# Designing a minibinder for the strands and loops of a dUTPase

How does a helix hold on to a surface that is part oily, part charged and part exposed backbone? Hydrophobic side chains need covering, while polar groups need partners good enough to replace water. That is the problem at this site on dUTP diphosphatase from Sulfobacillus, and our starting point is a 93-residue helical minibinder.

None of these binders has been made or tested, so every structure and outcome is computed.

Target sequence, possibly one domain of the enzyme: MPTRSFAVITQYQNRNISLPKRHTKDSAGYDLASAEMVTLNPGEIHLVPTGLKVYMPPGEVLLVIIRSSWAVKKRCVLANQVGVIDRDYVDNPDNEGHIFIPIENRGPEPVIIKAGERIAQGIFVKFGVTDNDISDADRQGGFGSTTQ

Starting binder: SREEKYEEIEEELIKILIEIGRLQNKYGKEEELKEIQKELEEFYESRTEERLERAKEIIREMRENATDEELSEELEKIADKVKEVNEVFREIQ

Folding the sequences together gives this model.
Amino acid sequence: MPTRSFAVITQYQNRNISLPKRHTKDSAGYDLASAEMVTLNPGEIHLVPTGLKVYMPPGEVLLVIIRSSWAVKKRCVLANQVGVIDRDYVDNPDNEGHIFIPIENRGPEPVIIKAGERIAQGIFVKFGVTDNDISDADRQGGFGSTTQ
Amino acid sequence: SREEKYEEIEEELIKILIEIGRLQNKYGKEEELKEIQKELEEFYESRTEERLERAKEIIREMRENATDEELSEELEKIADKVKEVNEVFREIQ
């Protein structure tokens, strides 16, 4: 059973999705690419599909941040600033744990994301919980399903 | 080669998608213009000629209903580019 790995979701098995890699041995981020060609007209927000899900050991979270070239050169941002992918998101019944990247085009020109183009990176991070942590409910939904 | 032809198609589609986005910024027409962009994206993913034909149909309908001559001229240029993409696509089938 994998403890920390990316996998291609069922919907995208025939799309030649490559698993994320780190750019160098010392970099922390795993490159996340778009699974599809996406057009972002100025002011638009799109949920860009990666075709991927992720497994993590207990006590870790995947943080998703935009790549600097997209922020600086394309004037694109993540709509949620930093994506937070919880361990229990994977294999949820709604979307199998499909990681989407919510990209906003804040520039004046249309921006095209090619299929396979790296737009963000994921960093695995250990996190702490409070002394009186009592959250033991199981996840029941997909993207954005946790409330309150 | 086929790979070079597919790269050429991708490059032209990207140019067309950008041009359509610029027309949206200038003229509005969001519903129709985004539908064209969607059909072109679906063509790229599915390699289905019918998507290009649908894009050309939407452009034709927009031109028939257009009251702005400059927009009609820009749409004609886009239709010509889509037709050229379709011709290259047919050559490699």

Each round swaps binder residues in the parent sequence, meaning the best design so far.

## Round 1

If the parent sequence acquires Ile14→Val/Gly21→Asn/Arg22→Glu/Glu41→Ala, which way does binding move?

Prediction: Sharply downward, most likely.

No reliable complex emerges. In the parent, binder Glu41 hydrogen-bonds to target Thr39, including its backbone, which alanine's side chain cannot do. Binder Arg22 forms a salt bridge with target Glu109, so reversing its charge may also hurt.

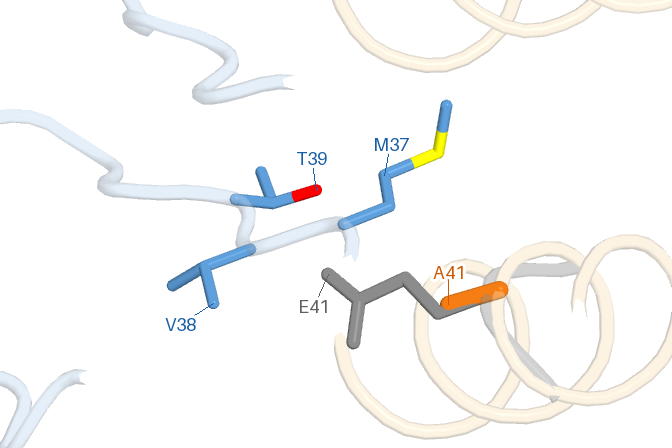
Glu41→Ala overlaid on the parent's pose near target Met37, Val38 and Thr39, with the old side chain gray, the new one orange and target residues blue. These views use one predicted model apiece and draw its polar contacts as dashes; the text goes by what most predictions agree on, which may be fewer bonds.

## Round 2

My budget only covers variants that improve binding. Does Lys34→Arg/Tyr44→Met/Glu45→Leu/Ile58→Ala qualify?

Prediction: It doesn't; binding should go down.

Binder Arg34 keeps the salt bridge to target Glu44 and adds a hydrogen bond to target Thr39's backbone. Binder Met44 still covers target Met37, and position 58 lies off the interface. The likeliest cost is binder Leu45, which gives up glutamate's salt bridge to target Arg15 and hydrogen bond to target Met37's backbone.

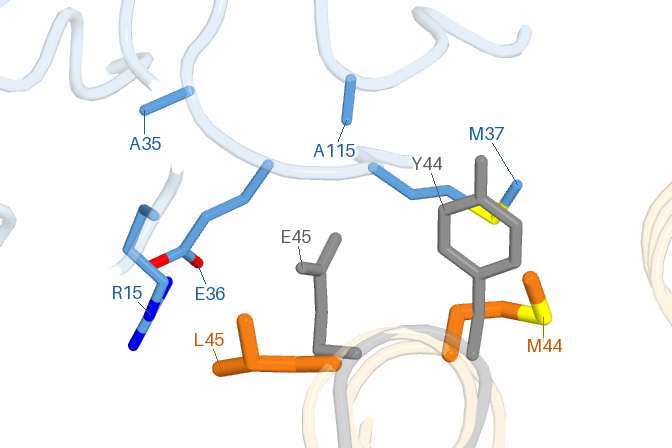
Glu45→Leu and Tyr44→Met near target Arg15, Glu36 and Met37.

## Round 3

What does Leu17→Asp/Asn25→Tyr do to the strength of the complex?

Prediction: It weakens it drastically.

The model finds no convincing arrangement. Binder Leu17 normally nestles against target Met37 and Ile112, a poor setting for a carboxylate. Tyrosine might also crowd target Pro42, which binder Asn25 touches.

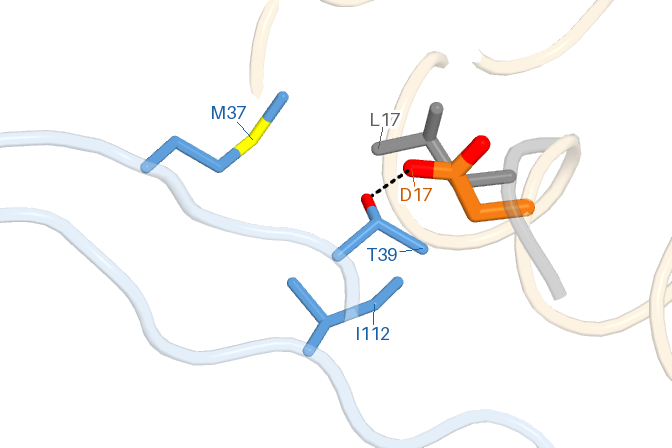
Leu17→Asp near target Met37, Thr39 and Ile112.

## Round 4

True or false: the Tyr6→Leu/Ile14→Val variant binds less tightly than the parent sequence.

Prediction: False; modelled binding is roughly equal.

Binder Val14 is a carbon smaller than isoleucine, yet still reaches target Ile112 and Lys114. Neither residue at binder position 6 engages the target consistently. The parent stays.

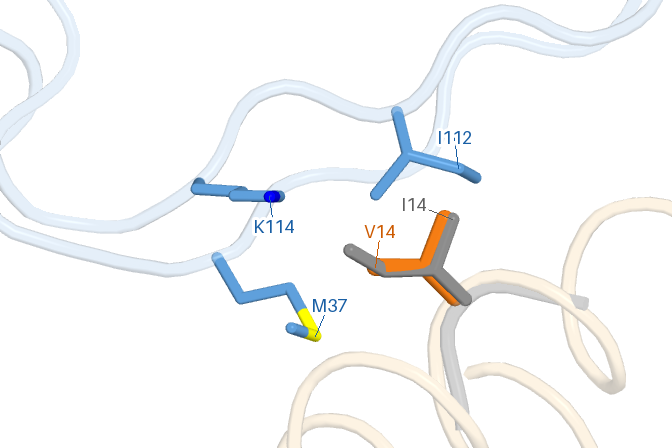
Ile14→Val near target Met37, Ile112 and Lys114.

## Round 5

Is Glu10→Phe/Gln24→Leu an upgrade over the parent sequence?

Prediction: No, it's a major downgrade in expected binding.

The binder has no dependable placement. Its Glu10 only grazes target Met37 and Lys114, and a ring may fit poorly there. Leucine cannot make binder Gln24's hydrogen bond to target Asn41, but the cause remains unclear.

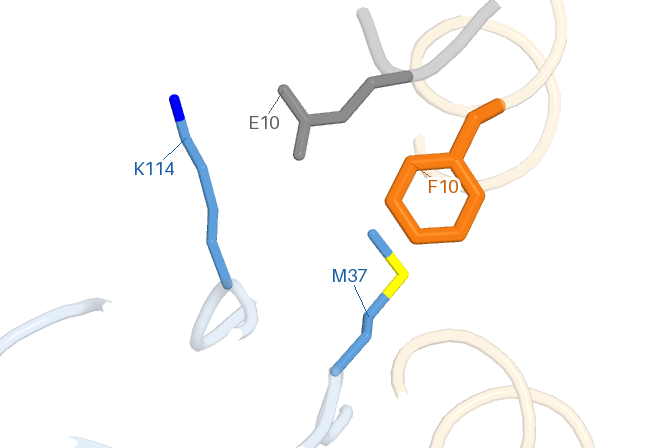
Glu10→Phe overlaid on the parent's pose near target Met37 and Lys114.

## Round 6

Suppose the parent sequence takes on Lys34→Gln/Glu41→Ile. Where does binding go?

Prediction: Probably a long way down.

Neutral binder Gln34 loses the salt bridge to target Glu44. Binder Ile41 leans on target Met37 instead of hydrogen-bonding to target Thr39. Binder Gln37 and Glu45 lose their hydrogen bonds too, suggesting that the polar links along helix 2 support one another.

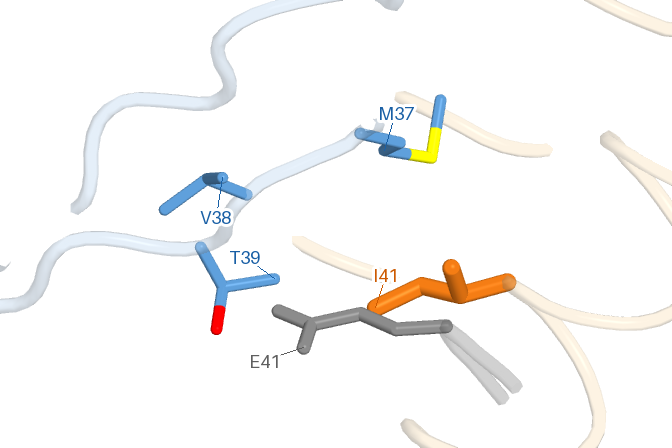
Glu41→Ile near target Met37, Val38 and Thr39.

## Round 7

I can only pay for tighter binders. Does Leu17→Ile/Gln24→Arg/Lys34→Leu/Glu41→Asp make the cut?

Prediction: It doesn't; computed binding falls steeply.

With no credible complex, the parent supplies the clues. Binder Leu34 cannot pair with target Glu44, and binder Asp41 may be too short to reach target Thr39. The other swaps reshape the side chains facing target Met37, Ile112 and Asn41.

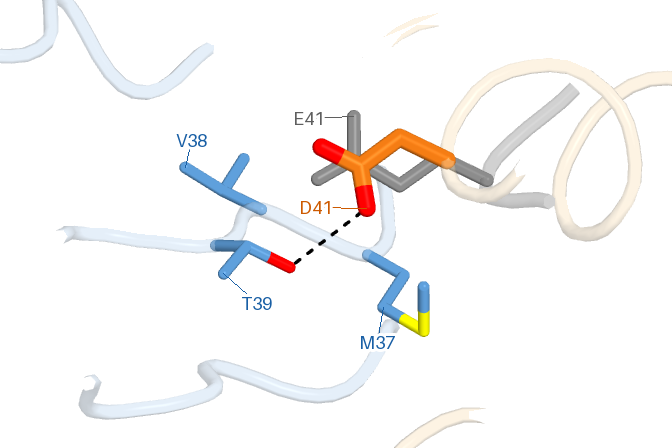
Glu41→Asp near target Met37, Val38 and Thr39.

## Round 8

How does Ile14→Phe/Gly21→Ser/Arg22→Gly/Glu45→Asp affect the strength of the complex?

Prediction: It weakens it.

Binder Phe14 extends to target Met37, binder Ser21 hydrogen-bonds to target Asn41, and binder Asp45 preserves glutamate's polar links. However, binder Gly22 abandons target Glu109 and Pro110, while binder Ile18 and Gln37 lose their contacts. Glycine's flexibility may also loosen helix 1.

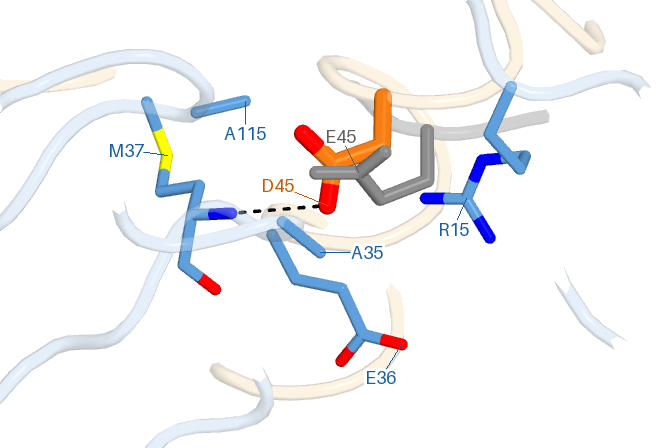
Glu45→Asp near target Arg15, Glu36 and Met37.

## Round 9

True or false: Glu10→Gln/Gln37→Met/Glu41→Gln/Glu45→Asn loosens binding relative to the parent sequence.

Prediction: True, and by a wide margin.

No trustworthy binding mode appears. The amides can still hydrogen-bond but lack the charge that plausibly helps binder Glu41 hold target Thr39 and lets binder Glu45 pair with target Arg15. Methionine is also a poor substitute for binder Gln37's hydrogen bond to target Asn41.

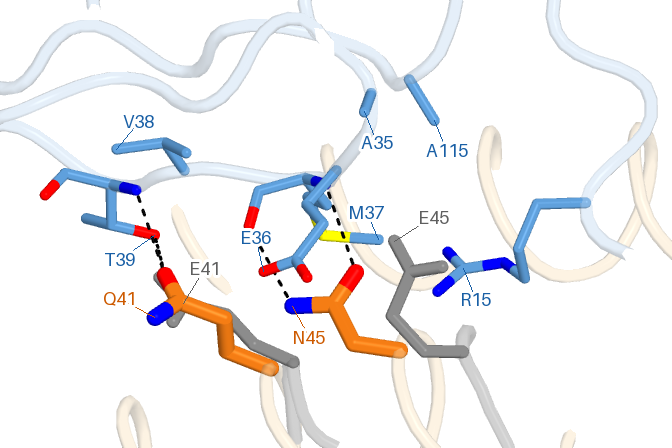
Glu45→Asn and Glu41→Gln near target Arg15, Met37 and Thr39.

## Round 10

Is Ile18→Ala/Asn25→Val/Lys34→Arg/Lys56→Ile a step up for binding?

Prediction: Yes, it's an upgrade.

Binder Arg34 retains the salt bridge to target Glu44 and adds hydrogen bonds to target His46 and the backbone of target Thr39. Its broad guanidinium group can serve more partners than lysine's amine. Binder Val25 rests against target Pro42, binder Ala18 largely withdraws from target Ile112, and position 56 makes no lasting contact.

Arginine is an appealing explanation, though it isn't isolated and did not rescue round 2. All four swaps enter the parent sequence.

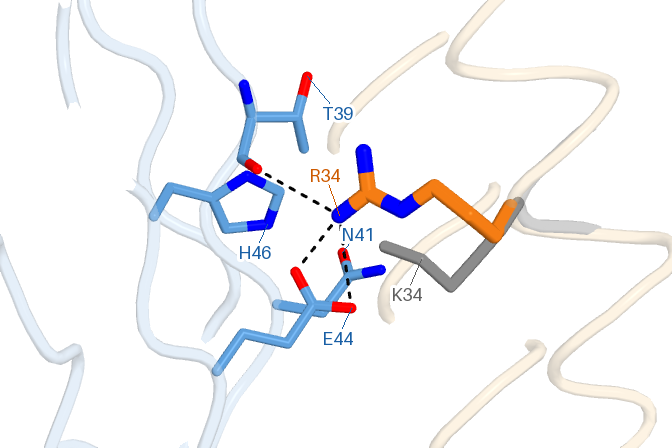
Lys34→Arg near target Thr39, Asn41, Glu44 and His46.

## Round 11

If this new parent acquires Arg34→Lys/Glu42→Ala/Glu45→Leu/Ser46→Thr, which way does binding move?

Prediction: Downward, most likely.

Binder Lys34 keeps only the salt bridge to target Glu44. Binder Leu45 touches target Arg15 and Glu36 but forfeits its polar links, as in round 2. Either could be responsible, while binder positions 42 and 46 stay clear of the target.

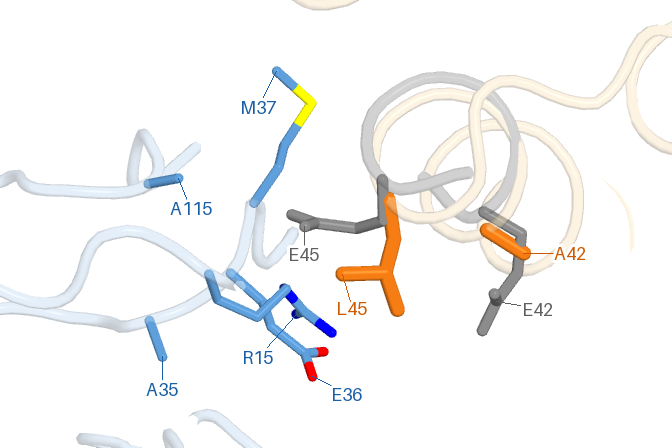
Glu45→Leu and Glu42→Ala near target Arg15, Glu36 and Met37.

## Round 12

With funds only for improved binding, does Gln24→Asn/Val25→Leu/Arg34→Leu/Glu41→Pro qualify?

Prediction: It doesn't; expected binding plunges.

The model cannot dock it with confidence. Binder Leu34 and Pro41 cannot reproduce the parent's polar links to target Thr39, Glu44 and His46. Proline also lacks a backbone NH and may kink helix 2.

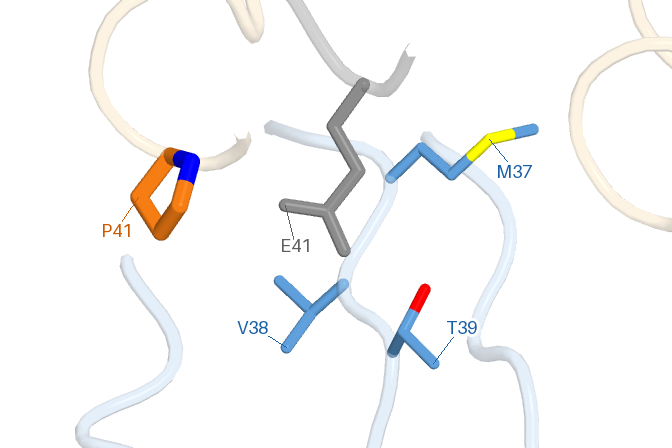
Glu41→Pro overlaid on the parent's pose near target Met37, Val38 and Thr39.

## Round 13

What does Gln24→Ile/Lys38→Asn do to the strength of the complex?

Prediction: It strengthens it.

The contacts don't explain why. Binder Ile24 merely brushes target Asn41, giving up glutamine's hydrogen bond, and binder position 38 has no consistent partner before or after. Binder Arg22 even loses its salt bridge to target Glu109. Both links therefore look dispensable, so losing that hydrogen bond is a weak explanation for round 5. The parent sequence adopts both swaps.

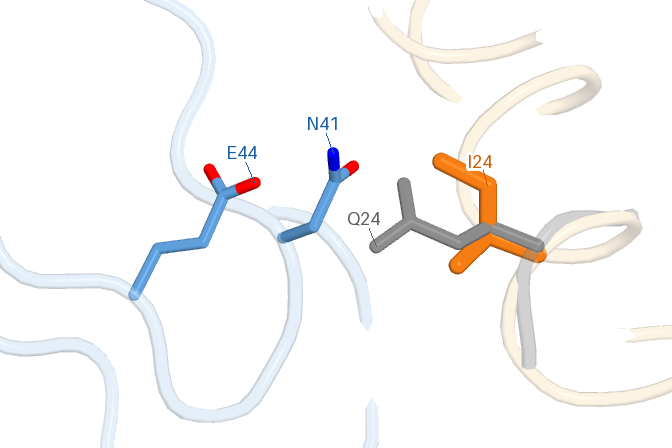
Gln24→Ile near target Asn41 and Glu44.

## Round 14

True or false: Ile14→Met/Leu17→Met/Ala18→Phe/Gly21→Leu binds less tightly than the parent sequence.

Prediction: True; modelled binding is far weaker.

No reliable complex forms. Binder Ile14 and Leu17 already cover target Met37 and Ile112, while binder Ala18 and Gly21 skim target Pro110. Flexible methionines and larger neighbors may spoil that fit, however hydrophobic they are.

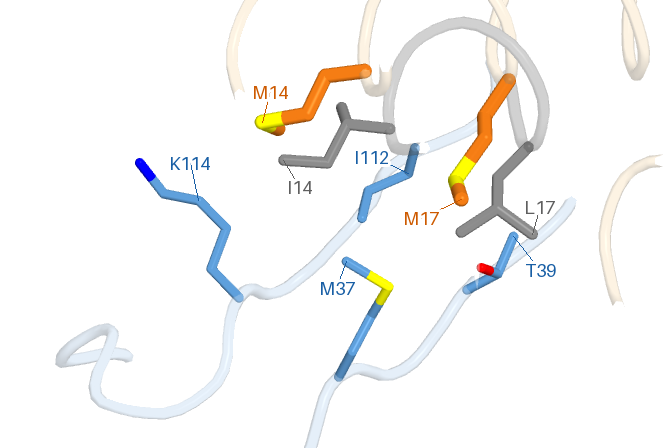
Ile14→Met and Leu17→Met near target Met37, Ile112 and Lys114.

## Round 15

Is Leu17→Asn/Arg34→Gln/Gln37→Leu/Glu41→Asp an upgrade for binding?

Prediction: No, it's a severe downgrade.

The binder's placement becomes uncertain. Its Asn17 brings a polar group to target Met37 and Ile112, and the other swaps alter its partners for target Glu44, Asn41 and Thr39. Both helices probably suffer.

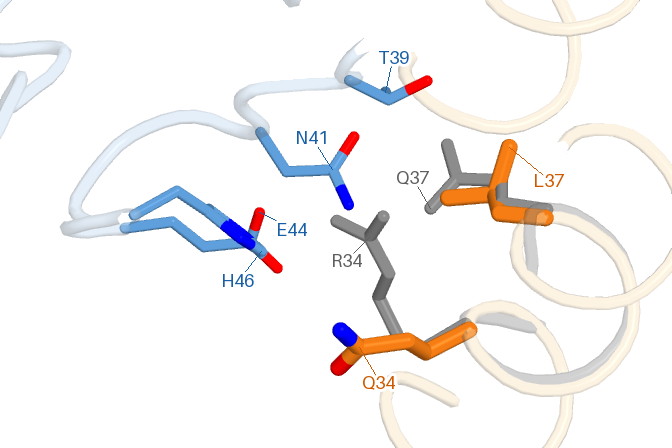
Arg34→Gln and Gln37→Leu overlaid on the parent's pose near target Thr39, Asn41, Glu44 and His46.

## Round 16

Give the parent sequence Leu23→Ile/Met62→Leu. Which direction does binding take?

Prediction: Probably neither; it stays about flat.

Neither binder position engages the target before or after, and both remain hydrophobic, so the interface presumably notices little. The parent stays.

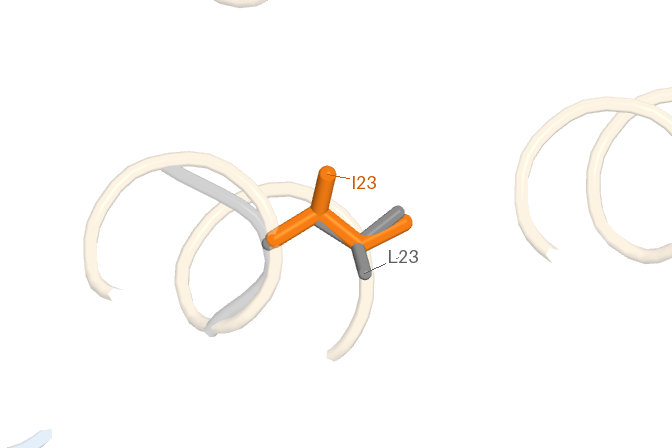
Leu23→Ile, with no target residue close enough to draw.

## Round 17

On my budget for better binders, does Ala18→Leu/Ile24→Met/Arg34→Trp/Tyr44→Asp qualify?

Prediction: It doesn't; computed binding goes down.

Binder Leu18 gains contact with target Pro110 and Ile112, and binder Met24 with target Asn41. But binder Trp34 offers only a hydrogen bond to target Glu44, whose salt bridge passes to binder Lys29. Binder Asp44 sets a charge against target Met37, and binder Glu45 loses its hydrogen bond to that residue's backbone. The extra packing apparently cannot compensate.

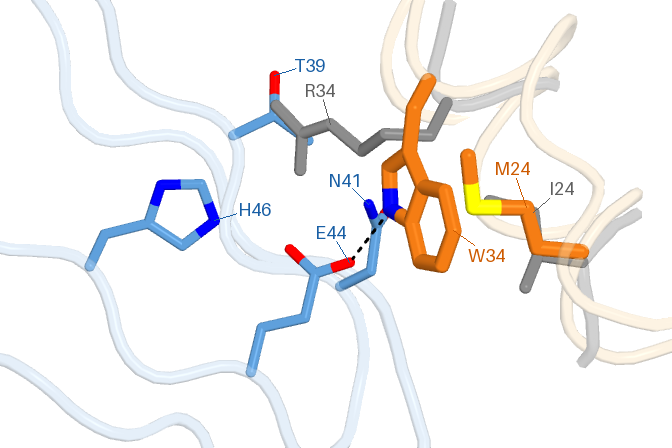
Arg34→Trp and Ile24→Met near target Thr39, Asn41, Glu44 and His46.

## What this target wants

The best design comes from round 13 and carries Ile18→Ala/Gln24→Ile/Asn25→Val/Lys34→Arg/Lys38→Asn/Lys56→Ile. Its modelled interface is confident, and it is predicted to bind better than the start.

Final binder: SREEKYEEIEEELIKILAEIGRLIVKYGKEEELREIQNELEEFYESRTEERLERAIEIIREMRENATDEELSEELEKIADKVKEVNEVFREIQ

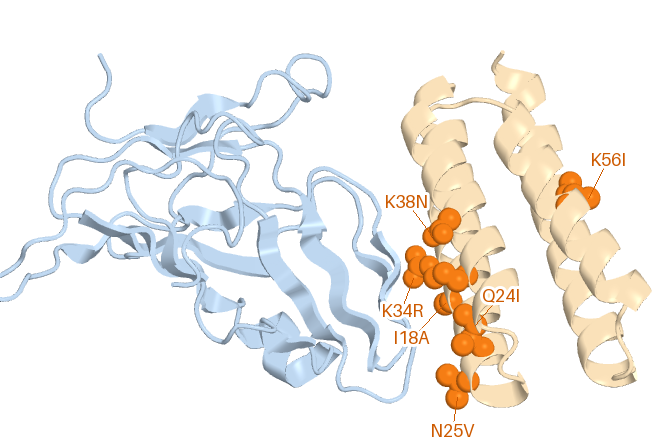
The final complex, with the target pale blue, the binder pale orange and side chains that differ from the start as orange spheres.

Because the swaps came in groups, the lessons about single positions are inferences.

On binder helix 1, the predictions favor compact hydrophobic side chains: isoleucine or valine at 14 and leucine at 17 over target Met37 and Ile112, with valine at 25 against target Pro42. Small residues suffice at 18 and 21, and position 24 need not hydrogen-bond.

On binder helix 2, they favor precise polar partners: Arg34 for target Glu44, His46 and Thr39, Gln37 for target Asn41, Glu41 for target Thr39, and Glu45 for target Arg15 and the backbone of target Met37. Binder Tyr44 covers that methionine.

They argue against putting polar groups at binder position 17, crowding helix 1, or trading helix 2's charged contacts for hydrophobic ones. Above all, they favor keeping binder Leu17 and Glu41, since every variant that replaces either is predicted to bind far worse.